User: The target is a tetratricopeptide repeat protein from Flavobacteriaceae, and the binder is a nanobody.

Target: MEPHFDGLEFELSFAYNHLGQYEKAILILKRAIENNPKYFYFYRELGFSYKNLNRIEKAEKTYRKGIKMSNNNFEKSEMAINMAQSYFELRNKEKFDEWAKLTKKYAKKGSRYAQFIDLFEQKWNEK

Starting nanobody: QVQLVESGGGLVQAGGSLRLSCAASERNSVILIYGWFRQAPGKEREFVAAIDLLYLTTDYADSVKGRFTISRDNNKNTISLQMNSLKPEDTAVYYCAAKISLNTLRRPETYDHWGQGTQVTVSS

Structure prediction before any mutation:
């Protein structure tokens, strides 16, 4: 399958997510993953869709699968920080620490995602 | 626990430029997305531009694409909107908005925090 075709599914799902039509994005992305299970952007967008529908457990499963399928540390760190950010919002310290550690495992020292984890940790304890 | 203050509005001739700034202060929160919205008299508030600081992506309304640029100064907690080639149709009160959640960029109801606005007037 040509990368151009995968790009169209990504762009359509991305557009639906930007319009807040998350259920429509999910329908496309689940099918797209069946056809191309290693394309990072499908997992990123599917997890984003689930997160915005407050389906946090499904978002987490999606990102764990995306991380397993990826061979790129940047991709893994991007999916991991998404879950760390979600658990920061939910004030679930145990889950935040787990995903923050995973983010730093894959993120380069001093990188944007590592810096955001530090910022989340700082803001967690701010009085 | 987030406060936003816009600056840089004013009167400008058509074809001119203005740079808006949004200064943020936050406590116990991490701002992930900034947006600029505008509202002209008798019209609904409309999306202008947004920046996602986590993914470093930007989005623009079609009416301003190519003329406006949203950016962040890494050494300051400030988001700017550079507005070039201004038209009378750009006349509006411009609002800075922010949110701590990763969700859609264009919908004003998804933004948790808003500034009081700054007037931009573009004369013919």
């Amino acid at each position: 399958m040509e990368p151009h075709f995968d790009g169209l599914e990504f762009e359509l799902s991305f557009a639906y997510n930007h319009l807040g039509q998350y259920e429509k994005a999910i329908l496309i992305l689940k099918r797209a993953i069946e056809n191309n299970p290693k394309y990072f952007y499908f997992y990123r967008e599917l997890g984003f869709s689930y997160k915005n529908l407050n389906r946090i457990e499904k978002a987490e499963k999606t990102y764990r699968k995306g991380i397993k399928m990826s061979n790129n540390n940047f991709e893994k760190s991007e999916m991991a920080i998404n879950m760390a950010q979600s658990y920061f919002e939910l004030r679930n310290k145990e889950k935040f620490d787990e995903w923050a550690k995973l983010t730093k495992k894959y993120a380069k020292k001093g990188s944007r995602y590592a810096q955001f984890i530090d910022l989340f940790e700082q803001k967690w304890n701010e009085k | 626990q987030v406060q936003l203050v816009e600056s840089g509005g004013g009167l400008v001739q058509a074809g001119g430029s203005l740079r808006l700034s949004c200064a943020a202060s936050e406590r116990n929160s991490v701002i992930l997305i900034y947006g600029w919205f505008r509202q002209a008299p008798g019209k609904e508030r409309e999306f202008v531009a947004a920046i996602d600081l986590l993914y470093l992506t930007t989005d623009y309304a079609d009416s301003v694409k190519g003329r406006f640029t949203i950016s962040r100064d890494n050494n300051k907690n400030t988001i700017s909107l550079q507005m070039n080639s201004l038209k009378p149709e750009d006349t509006a009160v411009y609002y800075c908005a922010a949110k701590i959640s990763l969700n859609t960029l264009r919908r004003p109801e998804t933004y948790d925090h808003w500034g009081q606005g700054t007037q931009v007037t573009v004369s013919s």

How does this design sit on the target?

Model: All structures and binding outcomes here are computed, not measured. Numbering runs sequentially along each chain.

The nanobody lays its three CDR loops across a helical surface. In CDR1, V30 and L32 cover a hydrophobic patch that includes target F88, F116 and F120. In CDR2, L54 meets target I81, Y113 and F116, while Y55 reaches target E78 and N82. CDR3 hydrogen-bonds to target Q85, E89 and N52.

User: The first trial is S29→N/D52→N/N103→T. Binder S29 grazes target K123, binder D52 has no stable contact, and N103 brushes target Y22, F48 and N52. Could these swaps give a tighter hold?

Model: Yes, the predicted hold is tighter, and this becomes the incumbent, the best design so far and the base for further swaps. N29 hydrogen-bonds to target R91, and T103 settles against target N52. Either contact may help, but no swap can be credited alone.

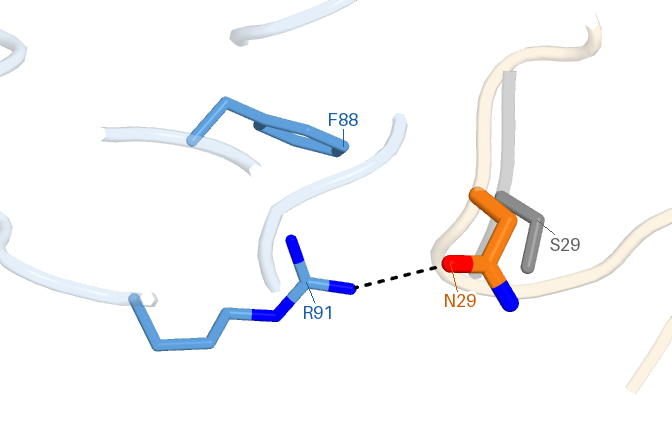
Binder S29→N is shown near target F88 and R91, with the old side chain gray, the new one orange and target residues blue. In every panel, a dashed line is a polar contact in that particular model; only those that persist from model to model count as bonds in the text.

User: Binder Y55 rests on target E78 and hydrogen-bonds to N82, while T103 meets target N52. Assess whether Y55→W/T103→N damages binding.

Model: It doesn't; predicted binding is about stable, and the incumbent stays. W55 keeps the tyrosine's contacts and extends to target R44 and F48, while the restored N103 makes only glancing contact. The swaps could each be neutral, or could offset one another.

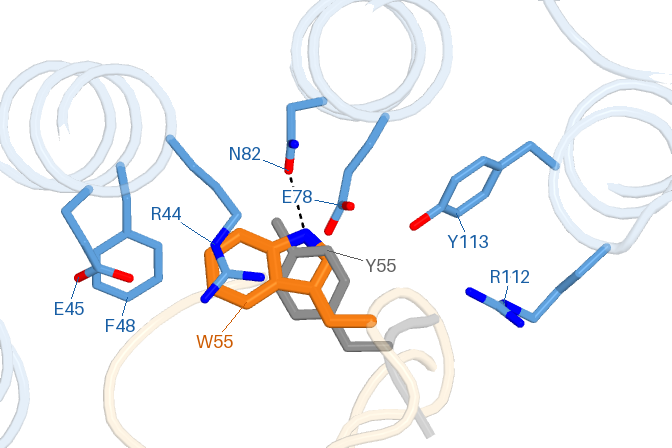
Binder Y55→W is shown with target R44, F48, E78 and N82.

User: Binder I31 has no lasting contact with the target. Is it true that I31→L would leave binding unaffected?

Model: No, binding is predicted to rise, and the swap is kept. L31 makes no stable contact either, but binder Y55 gains target Y113, and I100 leans on target Q85 and F88, while binder E26 and R27 lose hydrogen bonds. Moving the side chain's branch point may adjust how the loops sit.

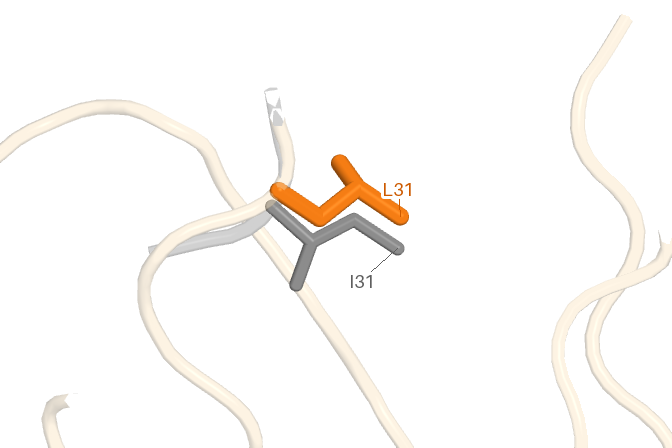
Binder I31→L is shown with no target residue close enough to draw.

User: Binder S101 hydrogen-bonds to target E89, and L102 now lies against target N82 and Q85. Could S101→F/L102→F tighten the hold?

Model: No, the predicted hold is far looser, so both are dropped. The variant cannot be placed reliably, leaving its contacts unknown. Phenylalanine lacks serine's hydroxyl, and adjacent rings may be too bulky here.

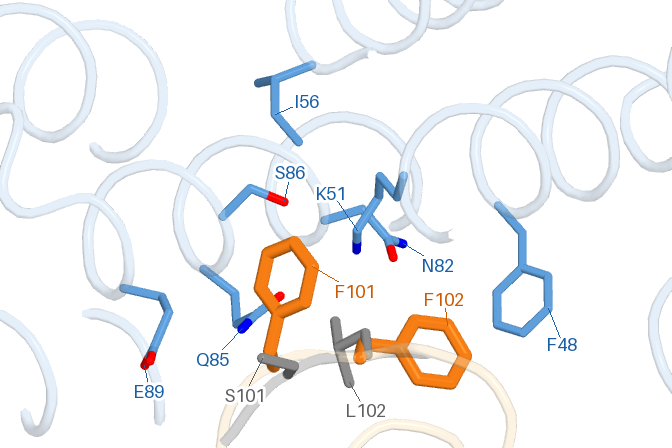
Binder S101→F/L102→F is shown with target F48, N82, Q85 and E89.

User: Binder Y55 touches target E78 and Y113 and hydrogen-bonds to N82. Assess whether Y55→I damages binding.

Model: It does; modelled binding suffers, and tyrosine stays. I55 retains only target E78, and binder L32 loses target F120. A short, branched side chain probably cannot span this site as a ring does.

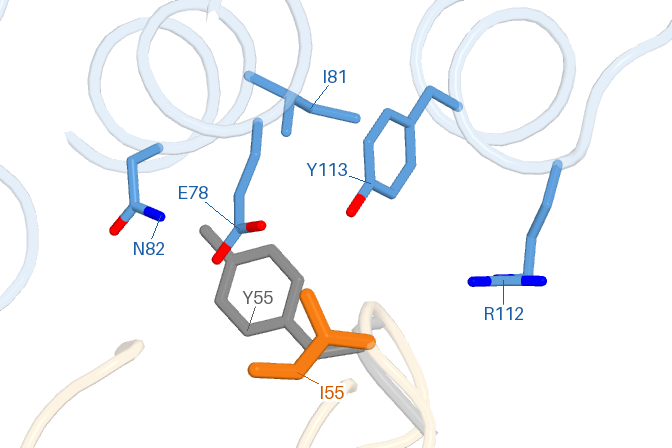
Binder Y55→I is shown with target E78, N82 and Y113.

User: Binder D59 skims target H18, and L102 sits against target N82 and Q85. Is it true that D59→N/L102→V would leave binding unaffected?

Model: No, predicted binding drops sharply, and the incumbent stands. N59 gains a hydrogen bond to target H18, but V102 only brushes target F48, K51, N82 and Q85. Valine may be too short to fill leucine's space, though its effect isn't isolated.

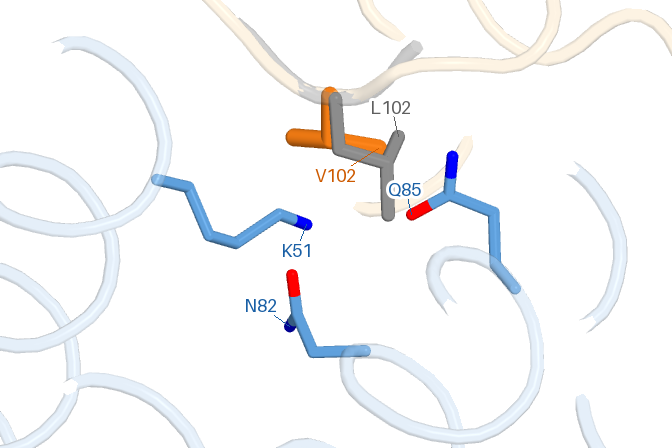
Binder L102→V is shown with target K51, N82 and Q85.

User: Binder L54 nestles among target I81, Y113 and F116, and L56 leans on target R112. Could L54→W/L56→I give a tighter hold?

Model: No, a much looser hold is predicted, and both leucines stay. No dependable arrangement of the complex emerges. Tryptophan plausibly overfills the hydrophobic site, although I56 could contribute.

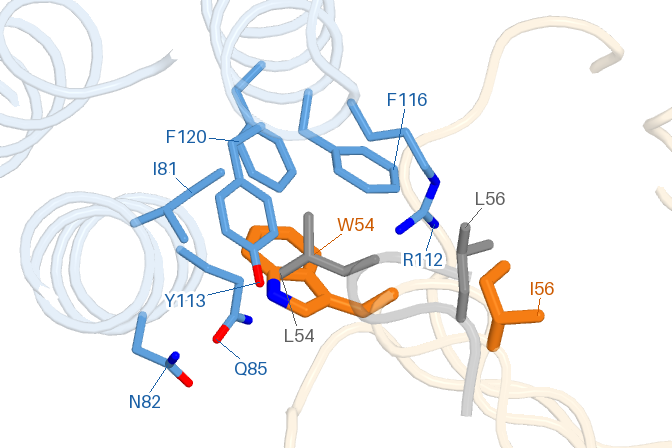
Binder L54→W/L56→I is shown with target I81, R112, Y113 and F116.

User: Binder E26 currently has no stable contact, and T103 rests on target N52. Assess whether E26→L/T103→W damages binding.

Model: It does; computed binding suffers badly, and neither swap is kept. The L26 backbone hydrogen-bonds to target K123, and W103 reaches target F14, H18 and F48. However, binder S101 loses its bond to target E89, and L102 loses target N82 and Q85. The large ring may win its contacts by displacing its CDR3 neighbours.

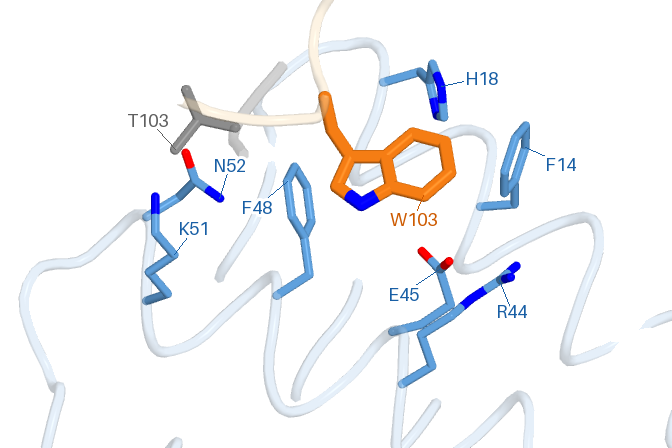
Binder T103→W is shown with target F14, H18, F48 and N52.

User: The backbone of binder T104 hydrogen-bonds to target N52, and R106 grazes target H18. Is it true that T104→L/R106→P would leave binding unaffected?

Model: No, binding is expected to fall steeply, so the incumbent remains. The placement is too uncertain to read contacts from. Proline's constrained backbone or the loss of threonine's hydroxyl might reshape CDR3.

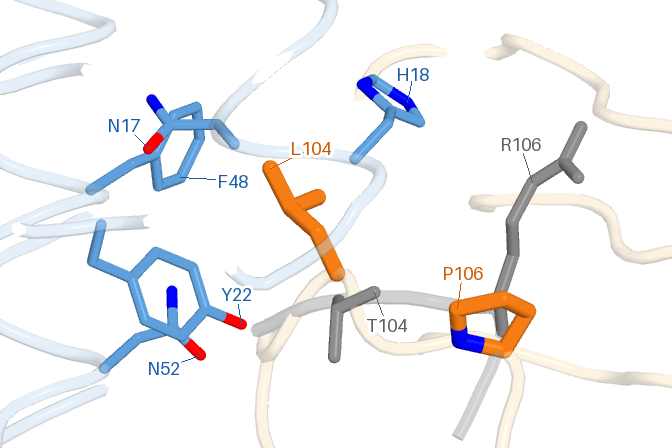
Binder T104→L/R106→P is shown with target H18, Y22 and N52.

User: Binder V30 touches target F88, L119, F120 and K123. Y55 meets target E78, N82 and Y113, and L56 meets target R112. Could V30→I/Y55→F/L56→V tighten the hold?

Model: No, the predicted hold stays similar, and the incumbent is unchanged. I30 and V56 keep the same partners. F55 gives up the hydrogen bond but lies against target E78, I81, N82 and Y113. These conservative swaps seem to preserve the fit, though opposing effects could be hidden.

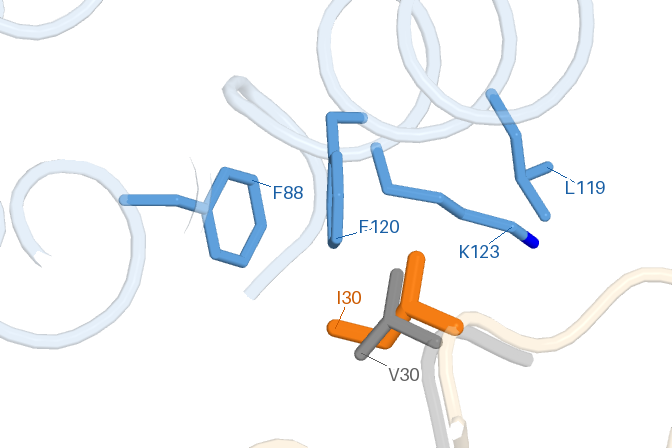
Binder V30→I is shown with target F88, L119, F120 and K123.

User: The backbone of binder N28 hydrogen-bonds to target K123, Y55 still meets target E78, N82 and Y113, and L56 meets target R112. Assess whether N28→P/Y55→R/L56→K damages binding.

Model: It does; predicted binding suffers severely, and all three are discarded. There is no trustworthy pose to inspect. The new positive charges may be repelled by target R112, and proline may distort CDR1.

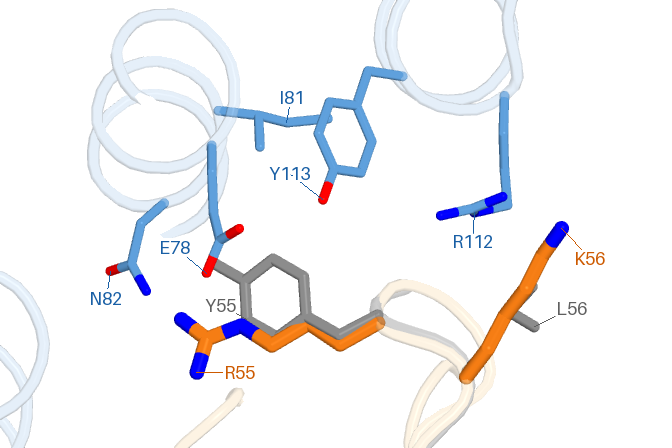
Binder Y55→R/L56→K is laid onto the earlier design's pose beside target E78, N82, R112 and Y113.

User: Binder Y55 has those same partners, while L105 has no persistent contact. Is it true that Y55→F/L105→P would leave binding unaffected?

Model: No, predicted binding rises, making this the incumbent. F55 fits against target E78, I81, N82 and Y113, and P105 has no stable contact. Binder E26 gains a salt bridge to target K123, and T104 nestles against target N52. Since F55 brings no net gain alongside I30 and V56, proline may be helping by steadying CDR3, but neither swap is tested alone.

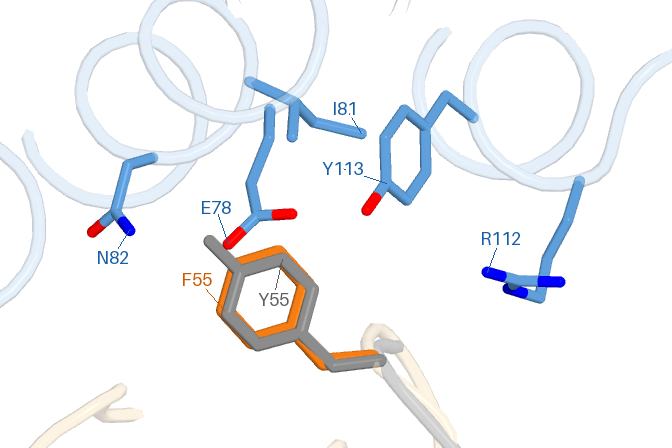
Binder Y55→F is shown with target E78, I81, N82 and Y113.

User: Binder F55 now fills that site. I100 touches target E89 and hydrogen-bonds through its backbone to Q85, and L102 meets target N82 and Q85. Could F55→H/I100→K/L102→W give a tighter hold?

Model: No, the modelled hold is far looser, and the incumbent stays. The pose shifts: H55 retains only target E78, with a hydrogen bond, K100 merely skims target Q85 and E89, and W102 moves to target F48. Losing fitted hydrophobic contacts in two loops probably outweighs what is gained.

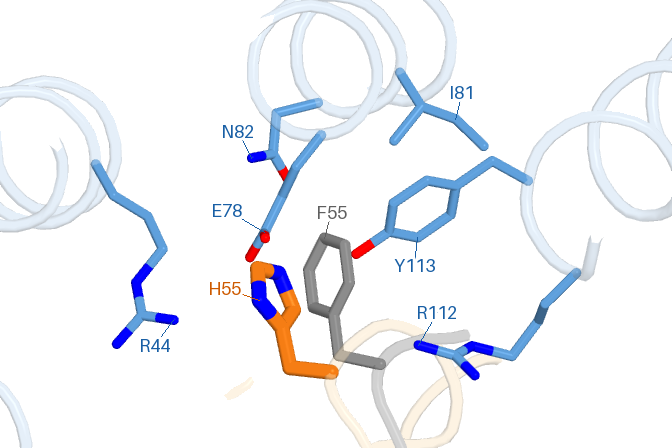
Binder F55→H is shown with target E78, I81, N82 and Y113.

User: Binder T103 rests on target N52, and R107 brushes target Y22 and N52. Assess whether T103→S/R107→L damages binding.

Model: It does; predicted binding suffers, so neither is kept. S103 only grazes target F48 and N52, L107 has no stable contact, and binder S101 loses its bond to target E89. Threonine's methyl group may help seat the loop, though losing arginine could also matter.

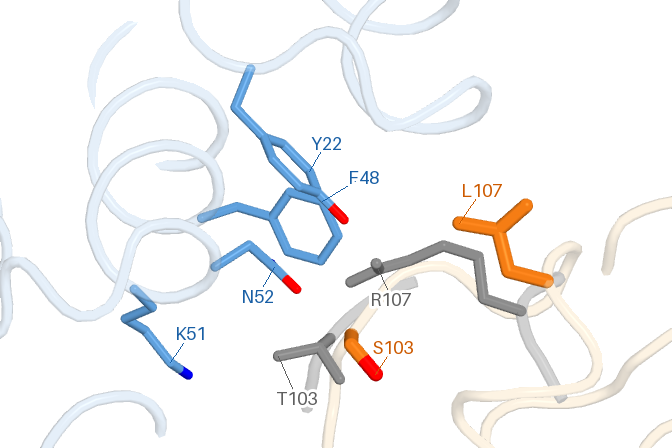
Binder T103→S/R107→L is shown with target Y22, F48, K51 and N52.

User: Binder F55 contacts target E78, I81, N82 and Y113. Is it true that F55→W would leave binding unaffected?

Model: No, computed binding drops a long way, and phenylalanine stays. W55 reaches target R44 and F48 and hydrogen-bonds to N82, but leaves I81 and Y113. Binder L32 also loses target F120, and L102 loses target N82. Tryptophan is tolerated in the earlier Y55→W/T103→N trial, so its cost may depend on how the surrounding loops sit.

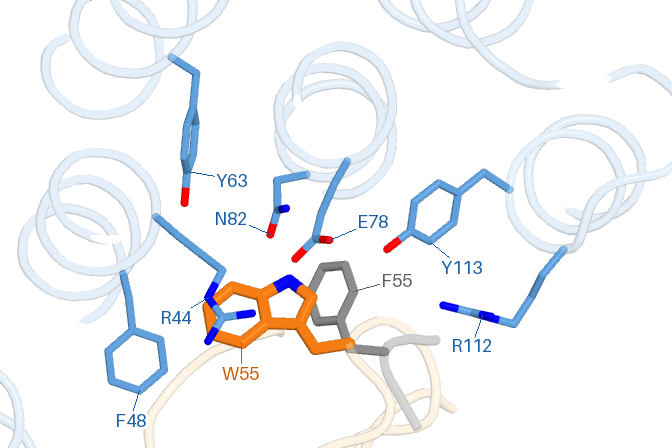
Binder F55→W is shown with target R44, F48, E78, N82 and Y113.

User: Binder E26 forms a salt bridge with target K123, close to the like-charged target E126. L102 meets target N82 and Q85, and R107 brushes target Y22 and N52. Could E26→F/L102→F/R107→K tighten the hold?

Model: No, the predicted hold is much looser, and the swaps are dropped. F26 has no stable contact, F102 keeps only target Q85, and K107 grazes target Y22. The lost salt bridge and a poorer fit at binder position 102 are both plausible causes.

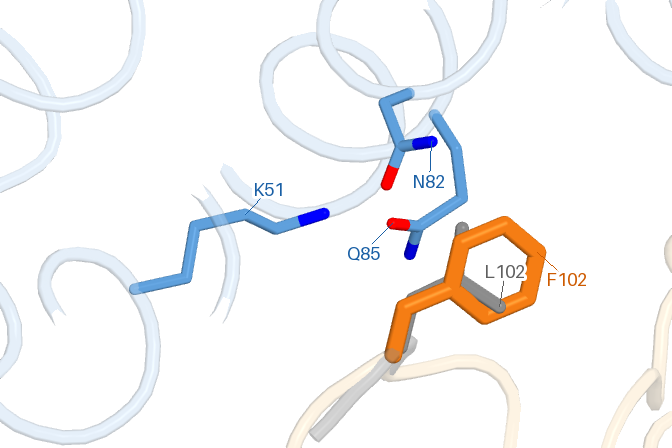
Binder L102→F is shown with target K51, N82 and Q85.

User: Which design is best overall, and what does this target want from a binder?

Model: The best carries S29→N/I31→L/D52→N/Y55→F/N103→T/L105→P. It is predicted to bind far better than the start, with a confidently modelled interface.

Final nanobody: QVQLVESGGGLVQAGGSLRLSCAASERNNVLLIYGWFRQAPGKEREFVAAINLLFLTTDYADSVKGRFTISRDNNKNTISLQMNSLKPEDTAVYYCAAKISLTTPRRPETYDHWGQGTQVTVSS

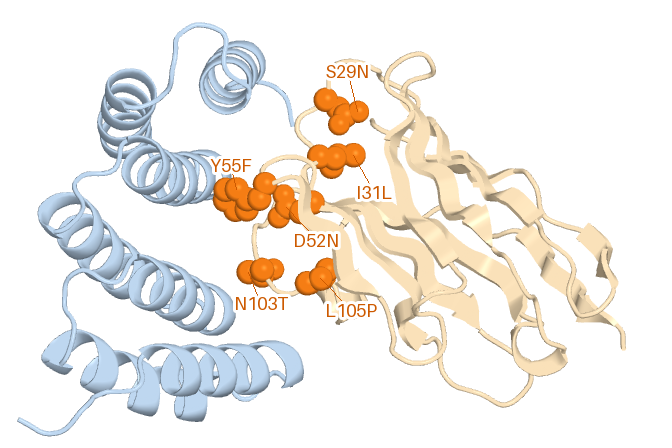
The final complex shows the target in pale blue and the binder in pale orange, with side chains that differ from the start as orange spheres.

The predictions favor medium-sized aliphatic side chains at binder positions 30, 32 and 54, covering the hydrophobic surface around target I81, F88, F116 and F120. At binder 55 they favor a six-membered aromatic ring reaching from target E78 to Y113, and its hydroxyl appears dispensable.

In CDR3, they favor I100 and S101 hydrogen-bonding to target Q85 and E89, leucine at 102 against target N82 and Q85, and threonines at 103 and 104 against target N52. Residues without direct contacts can matter too, as binder L31 shows.

They argue against bulky aromatics at binder 101 to 103 or at 54, a shorter side chain at 102, and positive charges at 55 and 56, although that evidence comes from combined swaps. Overall, they favor side chains that fit their own sites while leaving neighbouring contacts intact.